Antibody Fv substitutions against an Anoxybacillus iron-sulfur cluster biosynthesis family protein

The binder covered a largely hydrophobic surface of the target, made up of the C-terminal strands, a short helix and a nearby loop, with glutamates at the rim. The target was an iron-sulfur cluster biosynthesis family protein from Anoxybacillus, possibly a single domain of it. All structures and binding effects described here were computed predictions, and none was measured.

Target sequence: MIITNEAKEALKEILKEYGKTGIRFSAADNTPVALSLDAPEATDRVEIINGIQVAMDEQALVLLEQVTLDVEETEEGLQLVLVGG

Starting Fv: VH: QVQLQESGPGLVKPSETLSLTCTVSGFSIRGSYWSWIRQPPGKGLEWIGYIHSSGSTNFHSPLKSRVTISVDTSKNQFSLKLSSVTAADTAVYYCAKIGFFYYIGGPPSAYFEYWGQGTLVTVSS VL: DIQMTQSPSSLSASVGDRVTITCRASENIGYTLAWYQQKQGKAPKLLLYAVDRLADGVPSRFSGSGSGTDYTLTISSLQPEDFATYFCQHAYYGTFTFGQGTKLEIK

In silico complex, binder last:
Amino acid sequence: MIITNEAKEALKEILKEYGKTGIRFSAADNTPVALSLDAPEATDRVEIINGIQVAMDEQALVLLEQVTLDVEETEEGLQLVLVGG
Amino acid sequence: QVQLQESGPGLVKPSETLSLTCTVSGFSIRGSYWSWIRQPPGKGLEWIGYIHSSGSTNFHSPLKSRVTISVDTSKNQFSLKLSSVTAADTAVYYCAKIGFFYYIGGPPSAYFEYWGQGTLVTVSS
Amino acid sequence: DIQMTQSPSSLSASVGDRVTITCRASENIGYTLAWYQQKQGKAPKLLLYAVDRLADGVPSRFSGSGSGTDYTLTISSLQPEDFATYFCQHAYYGTFTFGQGTKLEIK
């Protein structure tokens, strides 16, 4: 997984605002992976990626191997996006 | 640069199994989704199925009972087997790499980012 | 499954024309739409994904728009190399559906 510098800066502001130390990816019903600010679970893989602590459950770890986390400006503000295959 | 190349027999007899291999170069097959698509001569495109390098698969429902897709990460290849073929299975067969884009929390926009050149398979008695 | 219906089935236009091709989904698909160009005897090539995002190396004369069930591919100034068949495509939870194609002939 890659985190862009733009996404890193956006994430640092979010983590500061909510008083959290990292992000967590997990499998979800209506999207391949969901992002939360929850603490890592016991079975997660935890990595530091571009200075961001990232926890991934087993399914997310596989899905995110070749994926970039980026940020995009929309009419509704900055939104986090996943790009890859 | 990602490059995909289909290989396998161009002629298959009715009731036999069509078998194709896609060789991927310029990119590791690991961690990505890989797909087979076909096009009967002069007709549109039909998705067959995909595999993630972890072994997870999904298939076009009408073909599901006849399709096997597998991956060999050590050779950087994935393959298609289509059993019990008929003349209706005559088509150009493409392999492709699936790309995706989505906003966090939204549905994925999935698409075929890179394609092989295609190989014609004729089913003839 | 969701059906993708393209119109027109074929189209003739001159170099320099503005061309639009329509894709209609049988239900709301949001931004989950891609467009492909296929020249005679060649593999399809990705043009656009997520409705309006240009794939790498695609000229800016290609653009996409739409939402809900109705989507368009636009070529702002048709070039001789744009003579091809165009397909729309949708994916829903790991299943893929193509439109039937629109053949663009240069007049």
């Amino acid at each position: 997984m890659i985190i862009t510098n733009e996404a890193k800066e956006a994430l640092k502001e979010i983590l500061k605002e909510y008083g959290k130390t990292g992000i967590r990816f997990s499998a979800a019903d209506n999207t391949p992976v969901a992002l939360s600010l929850d603490a890592p679970e016991a079975t997660d893989r935890v990595e530091i990626i571009n200075g961001i602590q990232v926890a991934m459950d087993e399914q997310a770890l596989v899905l995110l191997e070749q994926v970039t986390l980026d940020v995009e400006e929309t009419e509704e503000g900055l939104q986090l996006v996943l790009v890859g295959g | 640069q990602v490059q995909l190349q289909e290989s396998g027999p161009g002629l298959v007899k009715p009731s036999e199994t069509l078998s194709l291999t896609c060789t991927v170069s310029g990119f590791s097959i690991r961690g990505s989704y890989w797909s087979w698509i076909r096009q009967p001569p002069g007709k549109g495109l039909e998705w067959i199925g995909y595999i993630h390098s972890s072994g997870s698969t999904n298939f076009h429902s009408p073909l599901k009972s006849r399709v096997t897709i597998s991956v060999d990460t050590s050779k950087n290849q994935f393959s298609l087997k289509l059993s019990s073929v008929t003349a209706a299975d005559t088509a150009v067969y493409y392999c492709a790499k699936i790309g995706f884009f989505y906003y966090i929390g939204g549905p994925p926009s999935a698409y075929f980012e890179y394609w092989g050149q295609g190989t014609l398979v004729t089913v003839s008695s | 499954d969701i059906q993708m219906t393209q119109s027109p089935s074929s189209l003739s236009a001159s170099v320099g024309d503005r061309v639009t091709i329509t894709c209609r989904a049988s239900e709301n698909i949001g931004y989950t739409l891609a467009w492909y160009q296929q020249k005679q005897g060649k593999a399809p090539k990705l043009l656009l994904y997520a409705v309006d995002r240009l794939a790498d190396g695609v000229p800016s004369r290609f653009s996409g728009s739409g939402s809900g069930t109705d989507y368009t591919l636009t070529i702002s100034s048709l070039q001789p190399e744009d003579f091809a068949t165009y397909f729309c495509q949708h994916a829903y939870y790991g299943t893929f559906t193509f439109g039937q194609g629109t053949k663009l002939e240069i007049k």

The prefixes H: and L: mark the binder's heavy and light chains, and residues without a prefix belong to the target. Numbering runs sequentially along each chain and follows no antibody scheme.

Trial 1 made the substitution H:Y102W in CDR-H3 of the starting design. The tyrosine lay against P32 and L82 and shared a backbone hydrogen bond with L82. Predicted affinity increased, and this became the best design so far. Tryptophan kept its hold on L82 and traded P32 for V33, L63 and L64. The larger ring probably covered this hydrophobic patch more fully, outweighing the loss of a salt bridge between H:R30 and E65.

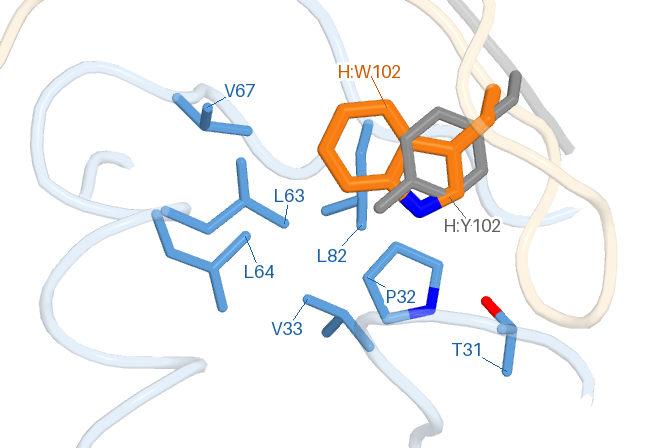
H:Y102W near P32, V33, L63, L64 and L82, with the old side chain gray, the new one orange and target residues blue. The close-ups each come from a single predicted structure, whose polar contacts are dashed; the text follows the consensus of the predictions, so the two can differ.

Trial 2 introduced H:F100I, also in CDR-H3, where phenylalanine rested on G84 and G85 and formed a backbone hydrogen bond with G84. The substitution was predicted to diminish binding and was dropped. The complex could not be modelled reliably, so the new contacts were unknown. A flat ring may have suited the exposed glycine backbone better than a branched side chain did.

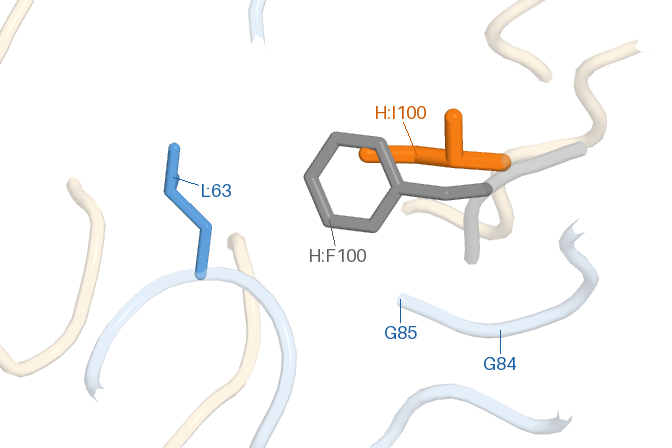
H:F100I with L63, G84 and G85.

Trial 3 tested L:Y93W in CDR-L3. In the best design so far, this tyrosine made no consistent contact with the target. Predicted affinity was much higher, and the substitution was carried forward. Tryptophan reached P32 and L63, probably because its larger ring could span the gap to these nonpolar residues. The pose also shifted, with H:F100 picking up V67 and H:F101 picking up E72.

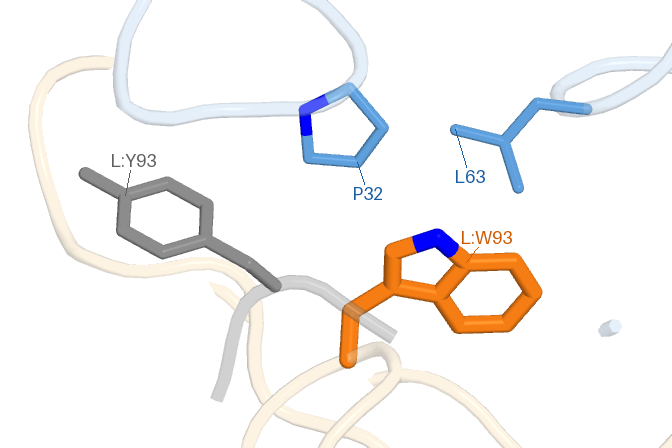
L:Y93W with P32 and L63, the old binder overlaid on the new pose.

Trial 4 tried H:F100L. The phenylalanine by then touched L63, V67, G84 and G85, besides bonding to the G84 backbone. Predicted affinity decreased, so phenylalanine stayed. Leucine preserved the hydrogen bond but lost the packing, which suggested that hydrophobicity could not make up for the missing ring.

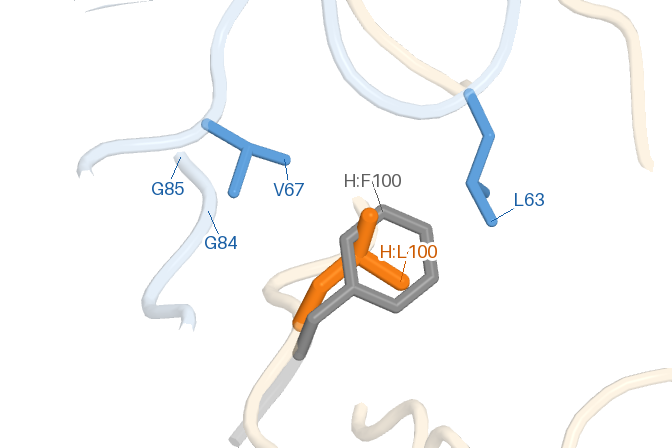
H:F100L with L63, V67, G84 and G85.

In trial 5, H:F101M replaced a CDR-H3 ring that lay across E72, V81 and V83. Predicted affinity was essentially unchanged, and the substitution was not kept. Methionine retained only V81, while neighboring H:F100 exchanged L63 for P32 and L82. A flexible nonpolar chain on V81 may have been enough here.

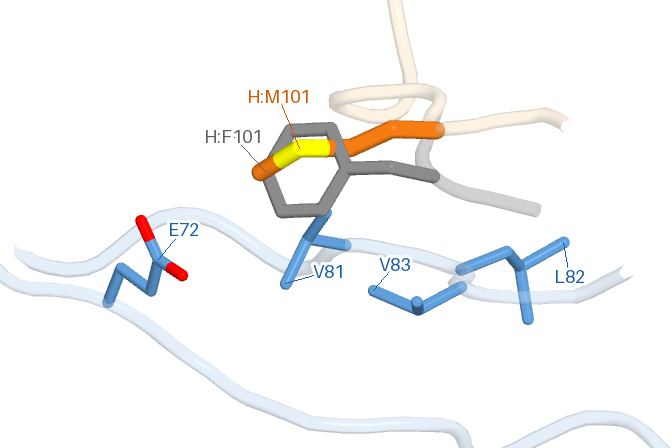
H:F101M with E72, V81, L82 and V83.

Trial 6 combined H:F101V, H:I104L and L:W93F. H:F101 covered E72, V81 and V83, and L:W93 met P32 and L63. H:I104, in CDR-H3, sat among L35, L69, L80 and L82 and bonded to the L80 backbone. Together the substitutions were predicted to diminish binding, and none was retained. Valine only grazed the strand, and phenylalanine lost L63. Leucine gave up L35 and L69, despite adding a backbone hydrogen bond to Q79. Thinner hydrophobic packing was the likely cost, though no single position could be blamed.

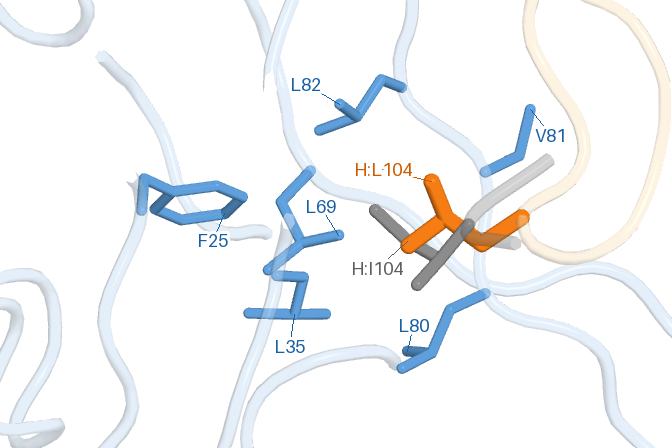
H:I104L with L35, L69, L80 and L82.

Trial 7 brought together H:S56R, H:F100Y and L:R53K. The CDR-H2 serine had no lasting target contact, H:F100 touched L63, V67, G84 and G85, and the CDR-L2 arginine formed a salt bridge with E72. The combination was predicted to boost binding and became the best design so far. H:R56 hydrogen-bonded to the backbone of A28, T31 and P32 and leaned on L63. H:Y100 lay against P32, L82, V83 and G84, keeping the backbone bond, and L:K53 preserved the salt bridge. The H:R30 bridge to E65 also returned. Arginine's length and hydrogen-bond donors plausibly suited the loop's carbonyls, but its contribution was not isolated.

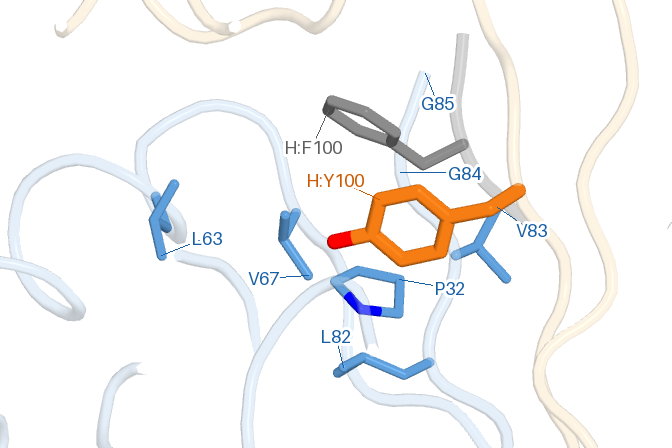
H:F100Y with P32, L63, V67, L82, V83, G84 and G85.

Trial 8 made H:G31A in CDR-H1 along with H:G99T and H:Y103Q in CDR-H3. H:G31 only brushed V62, E65 and Q66, as H:G99 did G84 and G85. H:Y103 contacted E72, T74 and V81, with a hydrogen bond to E72. Predicted affinity was lower, and the set was discarded. Alanine gained Q66 and threonine gained G84, while glutamine touched Q79 and V81 but lost E72 and T74. Removing the tyrosine may have outweighed those gains, although replacing the glycines could also have strained the loops.

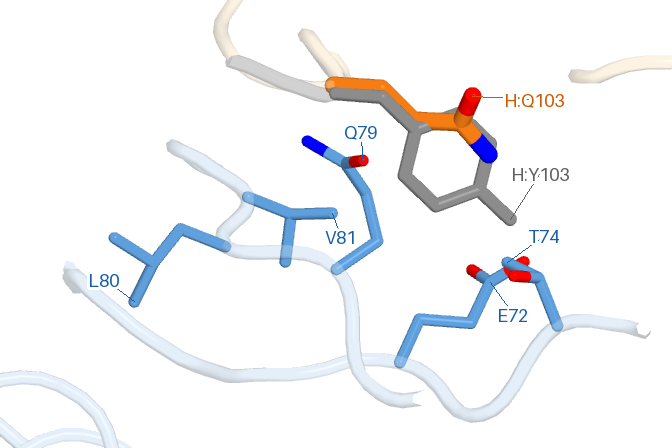
H:Y103Q with E72, T74, Q79 and V81.

Trial 9 tested H:Y100L, exchanging the ring that rested on P32, L82, V83 and G84. Predicted affinity decreased sharply, so tyrosine remained. Leucine held P32 and G84, including the backbone bond, but no longer reached L82 or V83. As in trial 4, an aliphatic side chain seemed unable to fill the site.

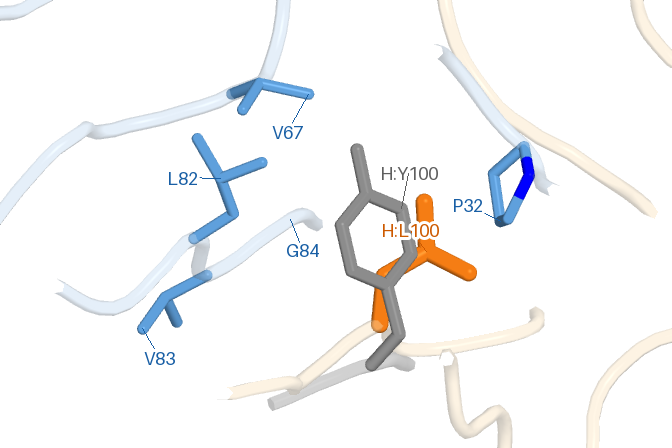
H:Y100L with P32, L82, V83 and G84.

Trial 10 grouped H:Y33F, H:Y100Q and L:W93Y. H:Y33, in CDR-H1, touched L63 and hydrogen-bonded to the P32 backbone. H:Y100 covered P32 and L82 through G84, while L:W93 now lay against T31 and P32. Predicted affinity was far lower, and all were rejected. H:F33 kept only L63, H:Q100 kept only its backbone bond, and L:Y93 moved to L63. H:R56 also lost its bonds to A28 and T31. Earlier single substitutions pointed to H:Y100Q and L:W93Y as likely causes, without settling their shares.

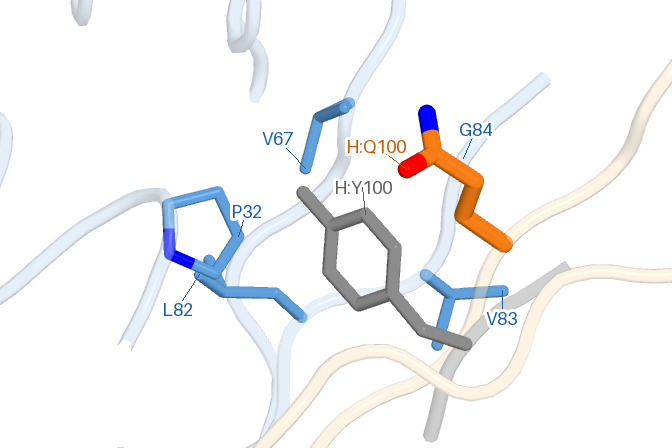
H:Y100Q with P32, L82, V83 and G84.

Trial 11 combined H:F27L and H:R30V in CDR-H1 with H:G99S. H:F27 skimmed Q66, H:R30 paired with E65, and H:G99 made slight contact with G84 and G85. Predicted affinity held about steady, and the best design so far was unchanged. Leucine made no stable contact, valine only grazed E65 and Q66, and serine behaved much like glycine. The lost salt bridge probably added little, as is common at a solvent-exposed rim.

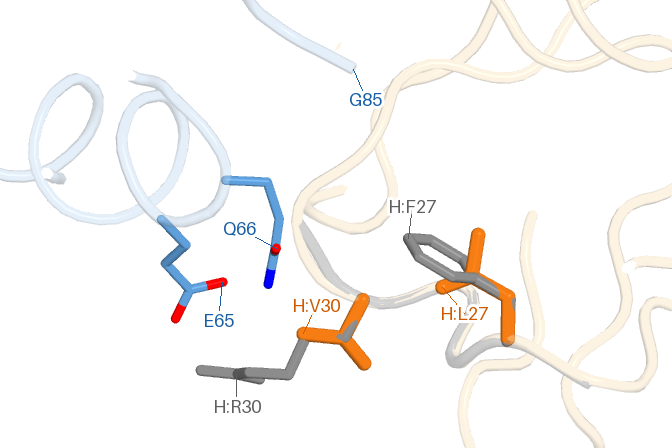
H:R30V and H:F27L with E65, Q66 and G85.

Trial 12 introduced H:F27Y, H:S54G and H:Y100F. H:F27 was in marginal contact with Q66, H:S54 in CDR-H2 sat against V62, and H:Y100 covered P32 and L82 through G84. The set was predicted to diminish binding and was not adopted. H:Y27 stayed peripheral, glycine largely lost V62, and H:F100 kept the tyrosine's contacts while adding V67. Looser packing at V62 or the missing hydroxyl might have mattered, but the contacts gave no clear explanation.

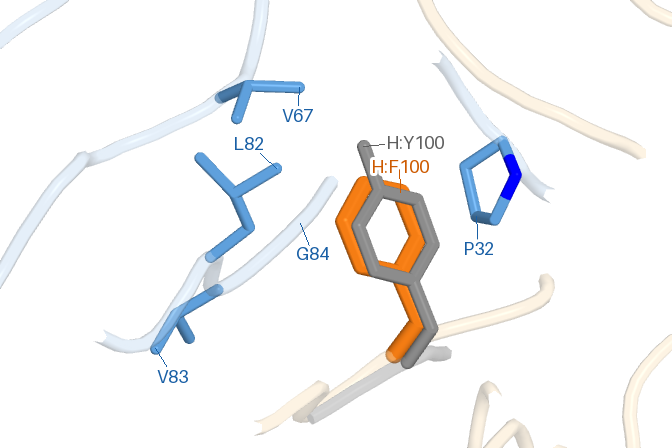
H:Y100F with P32, V67, L82, V83 and G84.

In trial 13, H:Y33T replaced the tyrosine that touched L63 and bonded to the P32 backbone. Predicted affinity decreased greatly, and the substitution was dropped. In a shifted pose, the threonine lost these contacts and formed a backbone hydrogen bond with G85. H:H52 lost L63, and H:R56 lost its bonds to A28 and T31. The ring had probably supported the neighboring CDR-H2 contacts as well as its own.

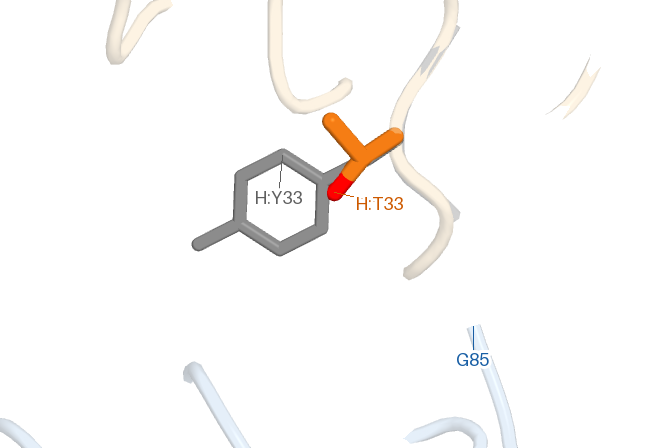
H:Y33T with G85, the old binder overlaid on the new pose.

Trial 14 made H:K97H at the base of CDR-H3, where lysine scarcely reached G85. Predicted affinity was about the same, so lysine stayed. Histidine settled against G85 and hydrogen-bonded to its backbone, while H:R56 lost its bond to T31. The changes may have cancelled, or a contact with the target's flexible end may have been worth little.

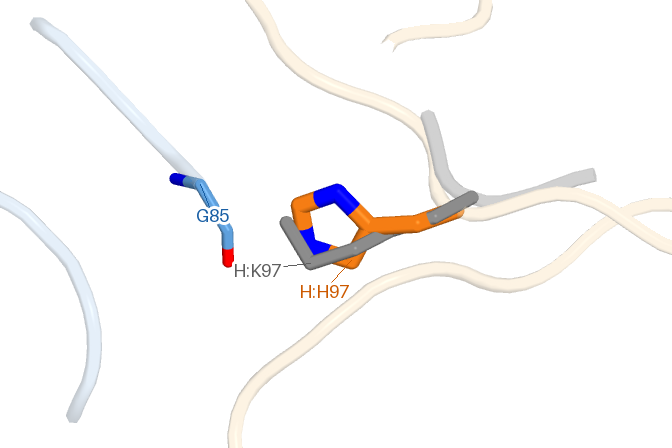
H:K97H with G85.

Trial 15 tested H:Y33F alone, removing the hydroxyl from the residue that touched L63 and bonded to P32. It was predicted to leave binding much as it was and was not carried forward. Phenylalanine kept L63 and lost the hydrogen bond. Set beside trial 13, this suggested that the ring mattered more than the hydroxyl, and that the loss in trial 10 came mainly from the other substitutions.

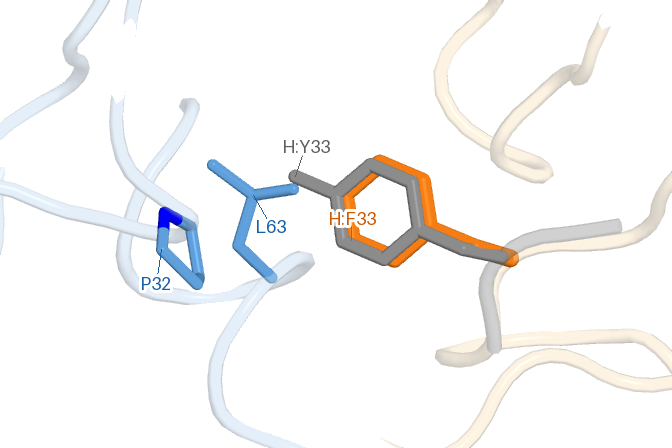
H:Y33F with P32 and L63.

The best design overall came from trial 7 and carried H:S56R, H:F100Y, H:Y102W, L:R53K and L:Y93W. Its interface was modelled with confidence, and its predicted affinity was far higher than that of the starting design.

Final Fv: VH: QVQLQESGPGLVKPSETLSLTCTVSGFSIRGSYWSWIRQPPGKGLEWIGYIHSSGRTNFHSPLKSRVTISVDTSKNQFSLKLSSVTAADTAVYYCAKIGYFWYIGGPPSAYFEYWGQGTLVTVSS VL: DIQMTQSPSSLSASVGDRVTITCRASENIGYTLAWYQQKQGKAPKLLLYAVDKLADGVPSRFSGSGSGTDYTLTISSLQPEDFATYFCQHAYWGTFTFGQGTKLEIK

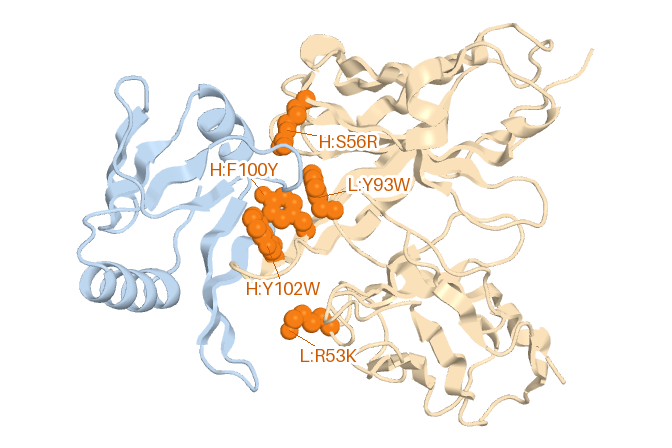
The whole final complex, with the target pale blue, the binder pale orange and side chains that differ from the start as orange spheres.

Overall, the predictions favored a CDR-H3 that bonded to the backbone of L80, L82 and G84 and covered the adjacent nonpolar surface with large side chains. The clearest preferences were tryptophan at H:102 and L:93, both ending up against T31 and P32, and aromatic rings at H:100 beside L82 through G84 and at H:33 against L63. Tyrosine at H:100, arginine at H:56 for the loop backbone, tyrosine at H:103 by E72 and isoleucine at H:104 by L35 also belonged to the favored design, though these exact choices rested on combined substitutions. A positive charge at L:53 faced E72 throughout, and its removal was never tested. H:101 tolerated methionine, and H:27, H:30 and H:97 appeared permissive. The predictions argued against aliphatic residues at H:100, a small residue at H:33, a smaller ring at L:93, and giving up central packing for polar contacts at the rim.